Student: How does a binder cover a helical patch where hydrophobic side chains lie among charges of both signs? The target is a DUF2732 family protein from Enterobacter: MGGNGKRVAAMSDFQICEALGYAQAHHETKVYNTLSALLEQRQHAGTLRIAQGDCTAAALNVINEEKAKVKQ

The starting minibinder, our first reference, has 75 residues: MSPEERELLAIAEAAERILRTPLPPSVLLFMYVKYDIQLYELLDKARKNGASKRTIRKIKDEFEYLKDAFKRKLA

Here is the predicted structure of the unmutated complex.
């Protein structure tokens, strides 16, 4: 990892969850795993504030919107 | 121009296009992580292929540049 986690940590949990949706919709598995690790770091640090279901819903909303736009 | 330098320029140009585009923070985060991984993989490939110290330094400089540029745009 190129040292990106600390420097983008100002992003809200919701924004990270949306970014997970983008990564999944575009089949960017390495990006998805990196963002997932960021949320796990917040969970272990006790700073994660978004509920699991809300994160899943945010990501799914993005996936659905992106699939409607992306033609393959 | 070496293959690694050509790839570096392609990544840098793509990142600059994104930085000039009004995009939601979530998209910017997604794109930053994507380019950061691409640079990481390019650096690994460059080292394995015996790229010059100049080329390696350019790749490392791009890591720092993108980090700072995306941080400012996301701030």
């Amino acid at each position: 990892m190129g040292g990106n986690g600390k420097r983008v940590a100002a992003m809200s949990d919701f924004q990270i969850c949306e970014a997970l949706g983008y990564a999944q919709a575009h089949h960017e598995t390495k990006v998805y795993n990196t963002l997932s690790a960021l949320l796990e770091q917040r969970q272990h640090a006790g700073t994660l504030r978004i509920a699991q279901g809300d994160c899943t819903a945010a990501a799914l909303n993005v996936i659905n919107e992106e699939k409607a736009k992306v033609k393959q | 121009m070496s293959p690694e330098e050509r790839e570096l320029l392609a990544i840098a140009e793509a990142a600059e296009r994104i930085l000039r585009t009004p995009l939601p923070p979530s998209v910017l985060l997604f794109m930053y992580v994507k380019y950061d991984i691409q640079l990481y993989e390019l650096l690994d490939k460059a080292r394995k292929n015996g790229a010059s110290k100049r080329t390696i330094r350019k790749i490392k400089d791009e890591f720092e540049y993108l980090k700072d540029a995306f941080k400012r745009k996301l701030a």

Tutor: It has to bury the greasy surface without stranding charges away from water. All structures and binding changes here are computed, not measured. Each variant mutates the reference, the best binder so far.

Student: Binder Val33 rests against target Val31 and Thr34. How would Val33 to Ser change the interaction?

Tutor: It is predicted to weaken it greatly, leaving no reliable pose. Small, polar serine probably cannot replace valine's hydrophobic packing.

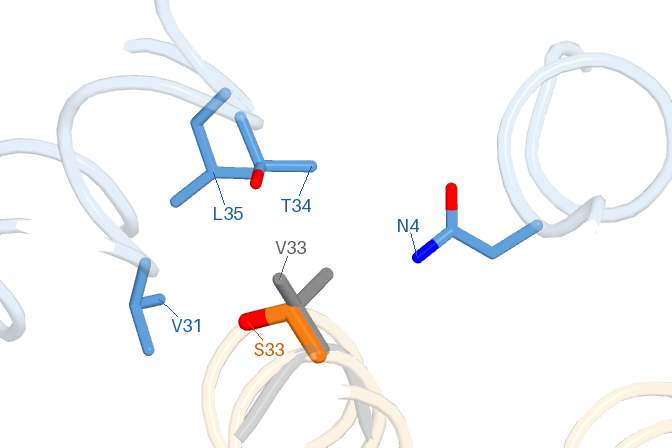
Val33 to Ser overlaid on the reference pose, with the old side chain gray, the new orange, and target residues including Val31 and Thr34 blue. Only one of the repeated predictions is pictured each time, with dashes for its possible hydrogen bonds; some don't hold up in repeat predictions, and the text doesn't count them.

Student: Leu29 touches target Val8, Met11, Ile16, Ala19 and Leu35, Ile37 meets target Lys30 and Val31, and Phe63 grazes target Gly2. Do Leu29 to Tyr, Ile37 to Trp and Phe63 to Ala raise binding?

Tutor: They don't; predicted binding falls sharply, with no dependable pose. The larger rings may crowd the interface, though no single mutation is isolated.

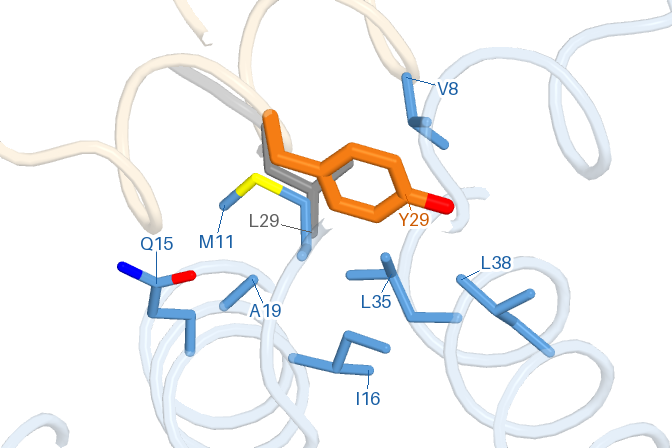
Leu29 to Tyr, overlaid near target Met11, Ile16 and Leu35.

Student: Met31 has no steady target contact. Is Met31 to Tyr an improvement?

Tutor: Yes, a predicted improvement, and it becomes the reference. Tyr31 only brushes target Tyr22. Binder Ser26 shifts from target Tyr22 to Ala19, and binder Phe30 loses target His26. The effect may be indirect, as these contacts hardly explain it.

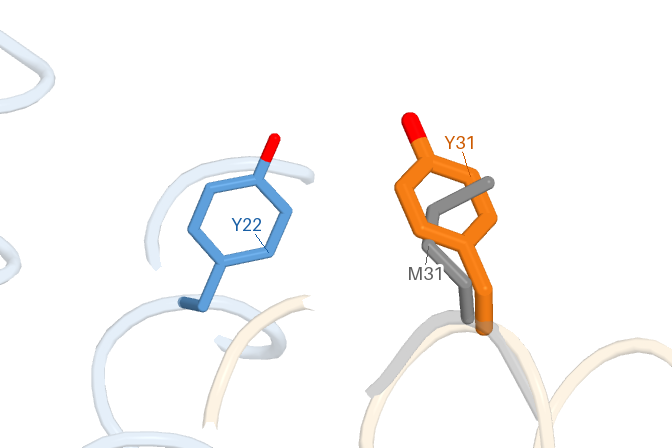
Met31 to Tyr beside target Tyr22.

Student: Lys34 pairs with target Glu28, Glu41 pairs with target Lys30, and Ile37 touches target Lys30 and Val31. True or false: Lys34 to Phe, Ile37 to Phe and Glu41 to Trp leave binding about equal?

Tutor: False; modelled binding is far worse, and the pose is uncertain. Losing both salt bridges while adding three bulky rings is a plausible cause.

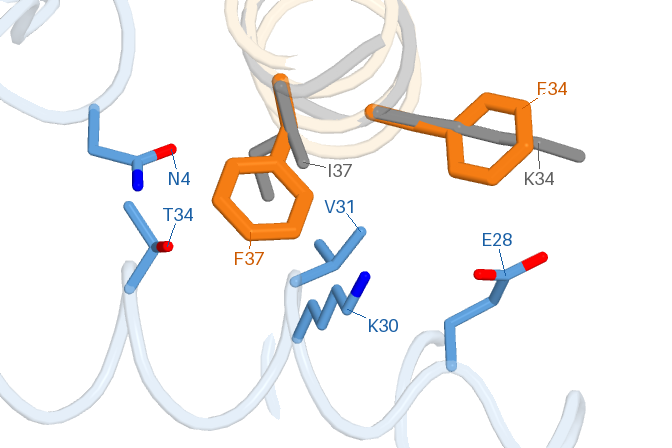
Ile37 to Phe and Lys34 to Phe, overlaid near target Glu28, Lys30 and Val31.

Student: Val33 sits on target Val31 and Thr34, Tyr40 touches target Gly2, and Glu64 lacks a steady partner. Could Val33 to Gln, Tyr40 to Leu and Glu64 to Asp weaken the interaction?

Tutor: Yes, a severe weakening is expected, and no trustworthy pose emerges. Long, polar glutamine may suit valine's niche poorly, although the other mutations could contribute.

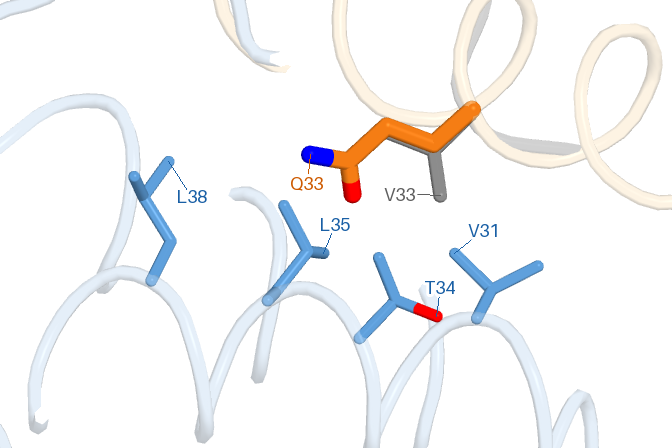
Val33 to Gln, overlaid near target Val31, Thr34 and Leu35.

Student: Phe63 now leans on target Lys6. How does binding shift, if at all, with Phe63 to Ile?

Tutor: Predicted binding holds about level, so the reference stays. Ile63 makes no lasting contact, while binder Lys71 reaches target Arg7. The ring's contact seems dispensable.

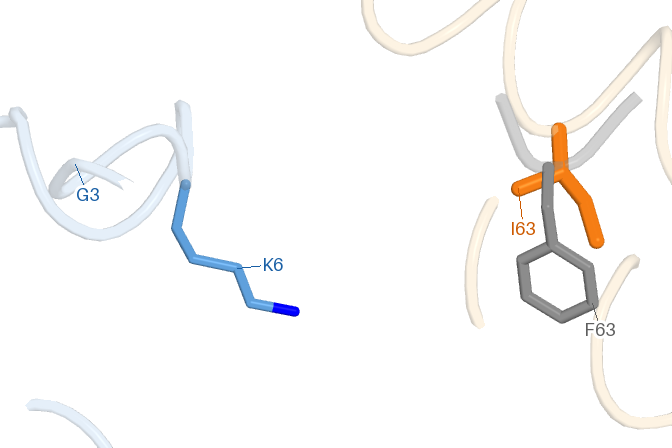
Phe63 to Ile near target Gly3 and Lys6.

Student: Val33 contacts target Val31 and Thr34, Glu41 pairs with target Lys30, and Phe63 meets target Lys6. What would Val33 to Phe, Glu41 to Lys and Phe63 to Tyr do?

Tutor: They would greatly weaken the modelled interaction, with no clear pose. Phenylalanine may be too large at 33, and Lys41 may repel target Lys30.

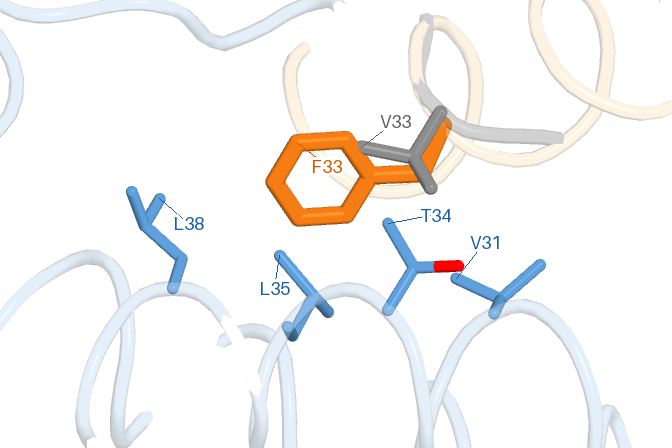
Val33 to Phe, overlaid near target Val31, Thr34 and Leu35.

Student: Tyr32 touches target Val8, Ile37 target Lys30 and Val31, and Tyr40 target Gly2. Say whether Tyr32 to Phe, Ile37 to Val and Tyr40 to Val raise binding.

Tutor: They don't; they lower predicted binding. Phe32 keeps target Val8, but Val37 loses target Val31, Val40 only grazes target Met1, and binder Ser26 leaves target Ala19. Thinner packing probably accounts for it.

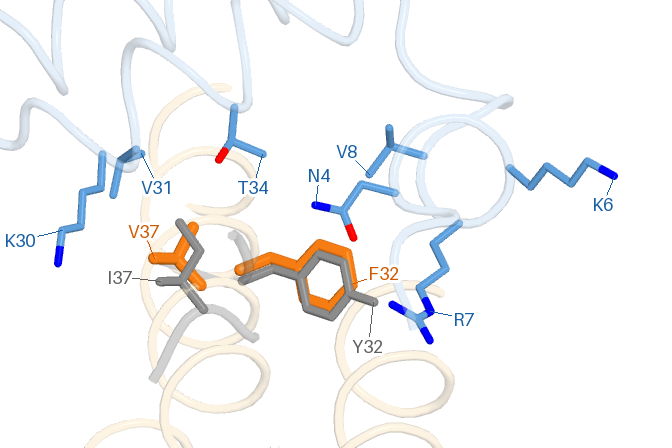
Ile37 to Val and Tyr32 to Phe near target Val8, Lys30 and Val31.

Student: Phe30 nestles among target Tyr22, Ala23, Glu28 and Val31. Does Phe30 to Glu improve on the reference?

Tutor: No, the prediction is a large step backward, without a reliable pose. This likely puts a charge in a mostly hydrophobic pocket, beside another acid.

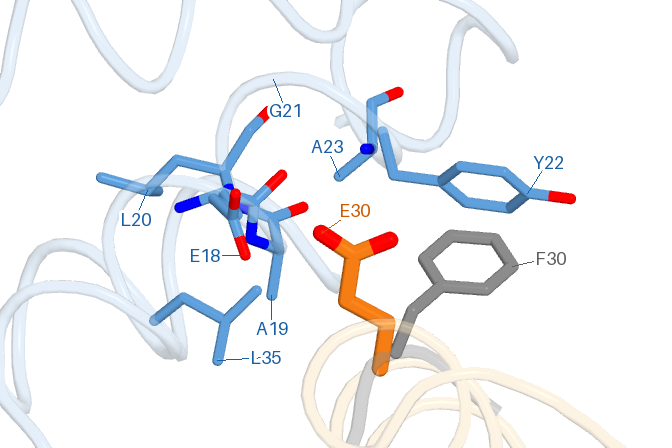
Phe30 to Glu, overlaid near target Ala19, Tyr22 and Ala23.

Student: Asp36 lies against target Lys6. Asp36 to His binds about as well as the reference: true or false?

Tutor: False; computed binding is far worse, and the pose is unresolved. A small acid may suit the neighboring lysine better than a mostly neutral ring.

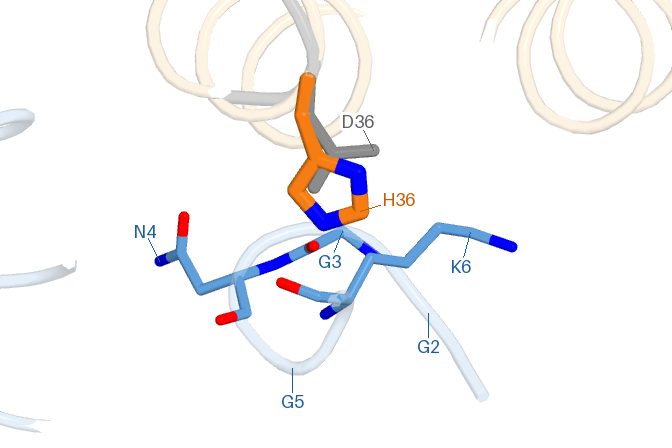
Asp36 to His, overlaid near target Asn4 and Lys6.

Student: Back to Phe30, amid target Tyr22, Ala23, Glu28 and Val31. Could Phe30 to Ser weaken the interaction?

Tutor: Yes, a drastic loss is predicted, again with no credible pose. Serine is uncharged, so losing the ring's packing may explain both results here.

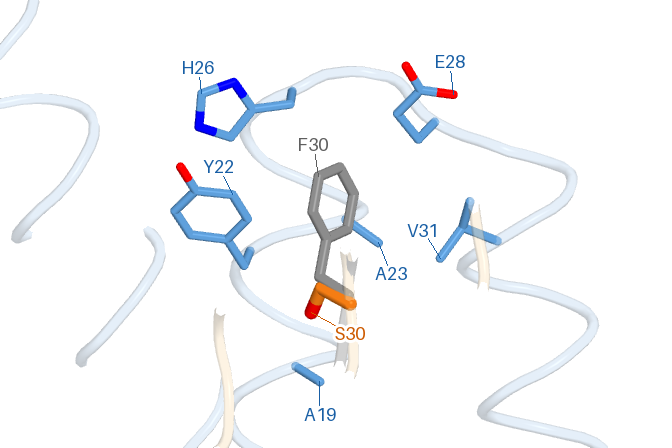
Phe30 to Ser, overlaid near target Tyr22, Ala23 and Val31.

Student: Asp36 and Phe63 touch target Lys6, and Ile37 covers target Lys30 and Val31. How does binding shift with Asp36 to Asn, Ile37 to Thr and Phe63 to Gln?

Tutor: It shifts steeply downward in the prediction. Asn36 hydrogen-bonds to target Asn4, Thr37 merely skims target Asn4, Lys30 and Thr34, and Gln63 has no steady partner. Lost charge and lost hydrophobic packing may both matter.

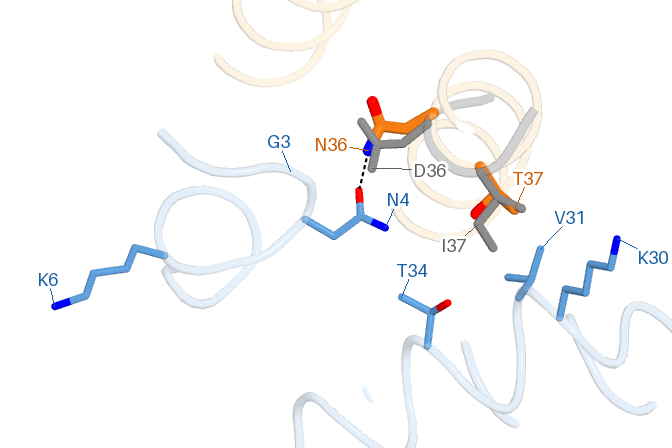
Ile37 to Thr and Asp36 to Asn near target Asn4, Lys6 and Lys30.

Student: How would Asp36 to Tyr alone, replacing that contact with target Lys6, change the interaction?

Tutor: It is expected to weaken it. Tyr36 finds no stable contact, binder Ser26 loses target Ala19, and binder Leu29 loses target Val8. This again suggests a small acid fits best.

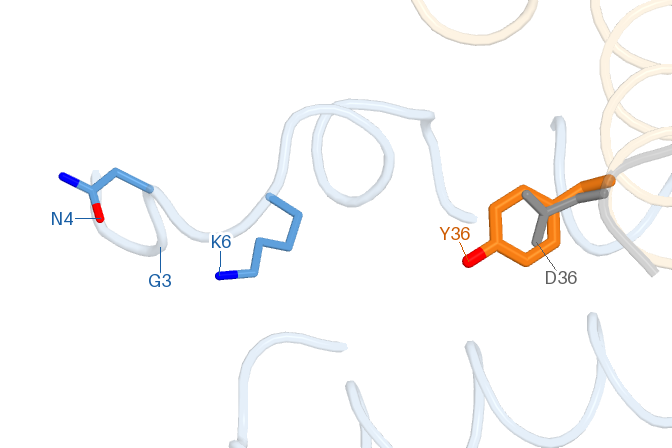
Asp36 to Tyr near target Asn4 and Lys6.

Student: Ser26 touches target Gln15, Glu18 and Ala19. Does Ser26 to His raise binding?

Tutor: It does in the prediction, and joins Tyr31 in the reference. Binder His26 contacts target Glu18, Ala19, Tyr22 and Val62, though binder Glu41 packs less against target Lys30. The ring probably covers surface beyond serine's reach.

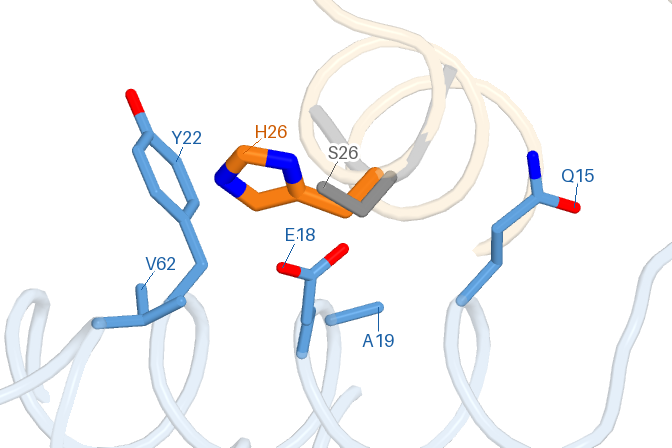
Ser26 to His among target Glu18, Ala19, Tyr22 and Val62.

Student: Val27 meets target Tyr22, Val33 target Val31 and Thr34, and Leu74 target Met11. Are Val27 to Ile, Val33 to Asn and Leu74 to Phe an improvement?

Tutor: No, they are a major predicted setback, with no convincing pose. Polar asparagine at 33 is a suspect, given serine's result, but its effect isn't isolated.

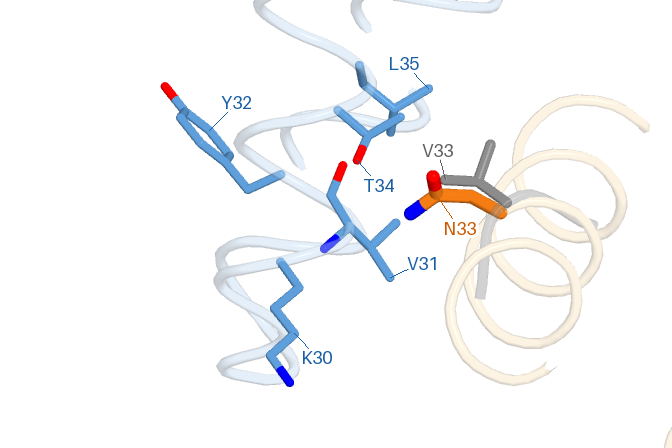
Val33 to Asn, overlaid near target Val31, Thr34 and Leu35.

Student: Leu29 touches target Met11, Ile16, Ala19 and Leu35, while binder Tyr40 and Lys71 now lack steady contacts. True or false: Leu29 to Ile, Tyr40 to Val and Lys71 to Ser leave binding about equal?

Tutor: False; predicted binding is better, and all three enter the reference. Ile29 contacts target Met11, Gln15 and Ala19, while Val40 stays unengaged. Ser71 meets target Arg7, which gains a salt bridge with binder Asp68, though binder Lys34 packs less against target Glu28. Removing the positive charge at 71 may let the arginine approach, but the mutations share the credit.

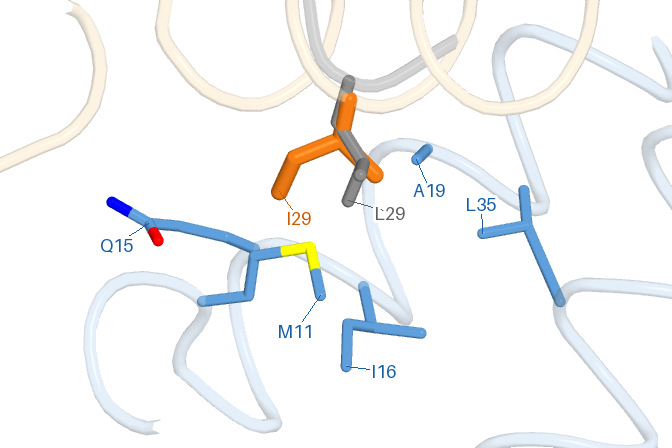
Leu29 to Ile near target Met11, Gln15 and Ala19.

Student: Val27 touches target Tyr22, Lys34 pairs with target Glu28 and touches Val31, and Ser71 meets target Arg7. Could Val27 to Trp, Lys34 to His and Ser71 to Gly weaken the interaction?

Tutor: Yes, modelled binding drops greatly. Trp27 keeps target Tyr22, and target Arg7 hydrogen-bonds to the Gly71 backbone and touches binder Tyr32. However, His34 scarcely reaches target Glu28 and Val31, so the lost salt bridge may outweigh those gains.

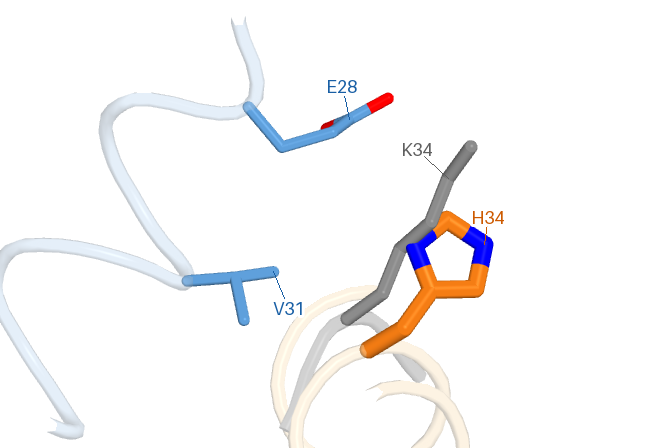
Lys34 to His near target Glu28 and Val31.

Student: Leu74 now just brushes target Ala10 and Met11. Does binding shift with Leu74 to Asp?

Tutor: Predicted binding shifts downward. Asp74 holds no steady contact. A charge may suit that nonpolar edge poorly, though such light contacts explain little.

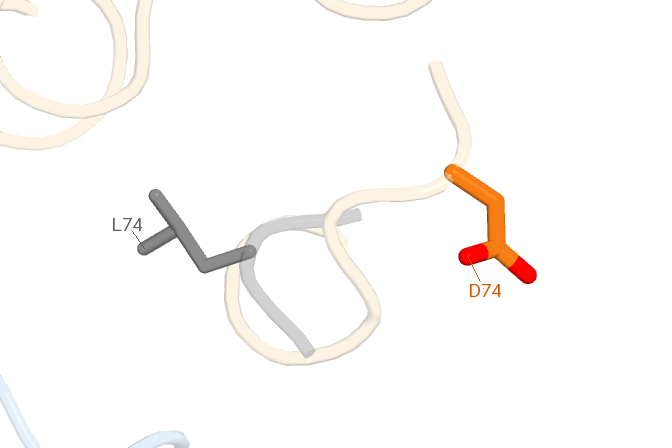
Leu74 to Asp, with the old binder overlaid on the new pose.

Student: Which design ranks best overall?

Tutor: The one carrying Ser26 to His, Leu29 to Ile, Met31 to Tyr, Tyr40 to Val and Lys71 to Ser: MSPEERELLAIAEAAERILRTPLPPHVLIFYYVKYDIQLVELLDKARKNGASKRTIRKIKDEFEYLKDAFSRKLA

Its interface is confidently modelled, and it is predicted to bind far better than the start.

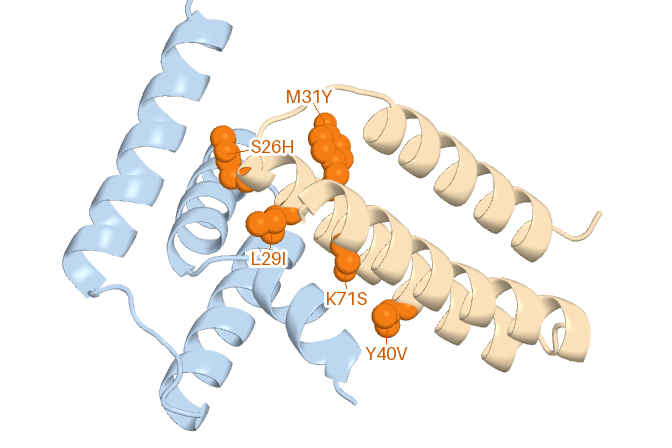
The final complex, with the target pale blue, the binder pale orange and side chains that differ from the start as orange spheres.

Student: So what does this target want from a binder?

Tutor: The predictions favor a hydrophobic stripe along the binder's second helix. It has an aliphatic residue at 29 against target Met11 and Ala19, phenylalanine at 30 between target Tyr22 and Val31, compact valine at 33 on target Val31, Thr34 and Leu35, and probably isoleucine at 37, which is never changed alone. Histidine at 26 extends the coverage to target Val62.

Around that stripe they favor complementary charges, with binder Lys34, Glu41 and Asp68 facing target Glu28, Lys30 and Arg7 respectively, though no variant isolates these pairs. Tyr31, Asp36 and Leu74 are also preferred in the binder, despite little final contact. They disfavor polar residues at 30 or 33, rings at 36, an acid at 74, and combinations that crowd the stripe or remove its salt bridges.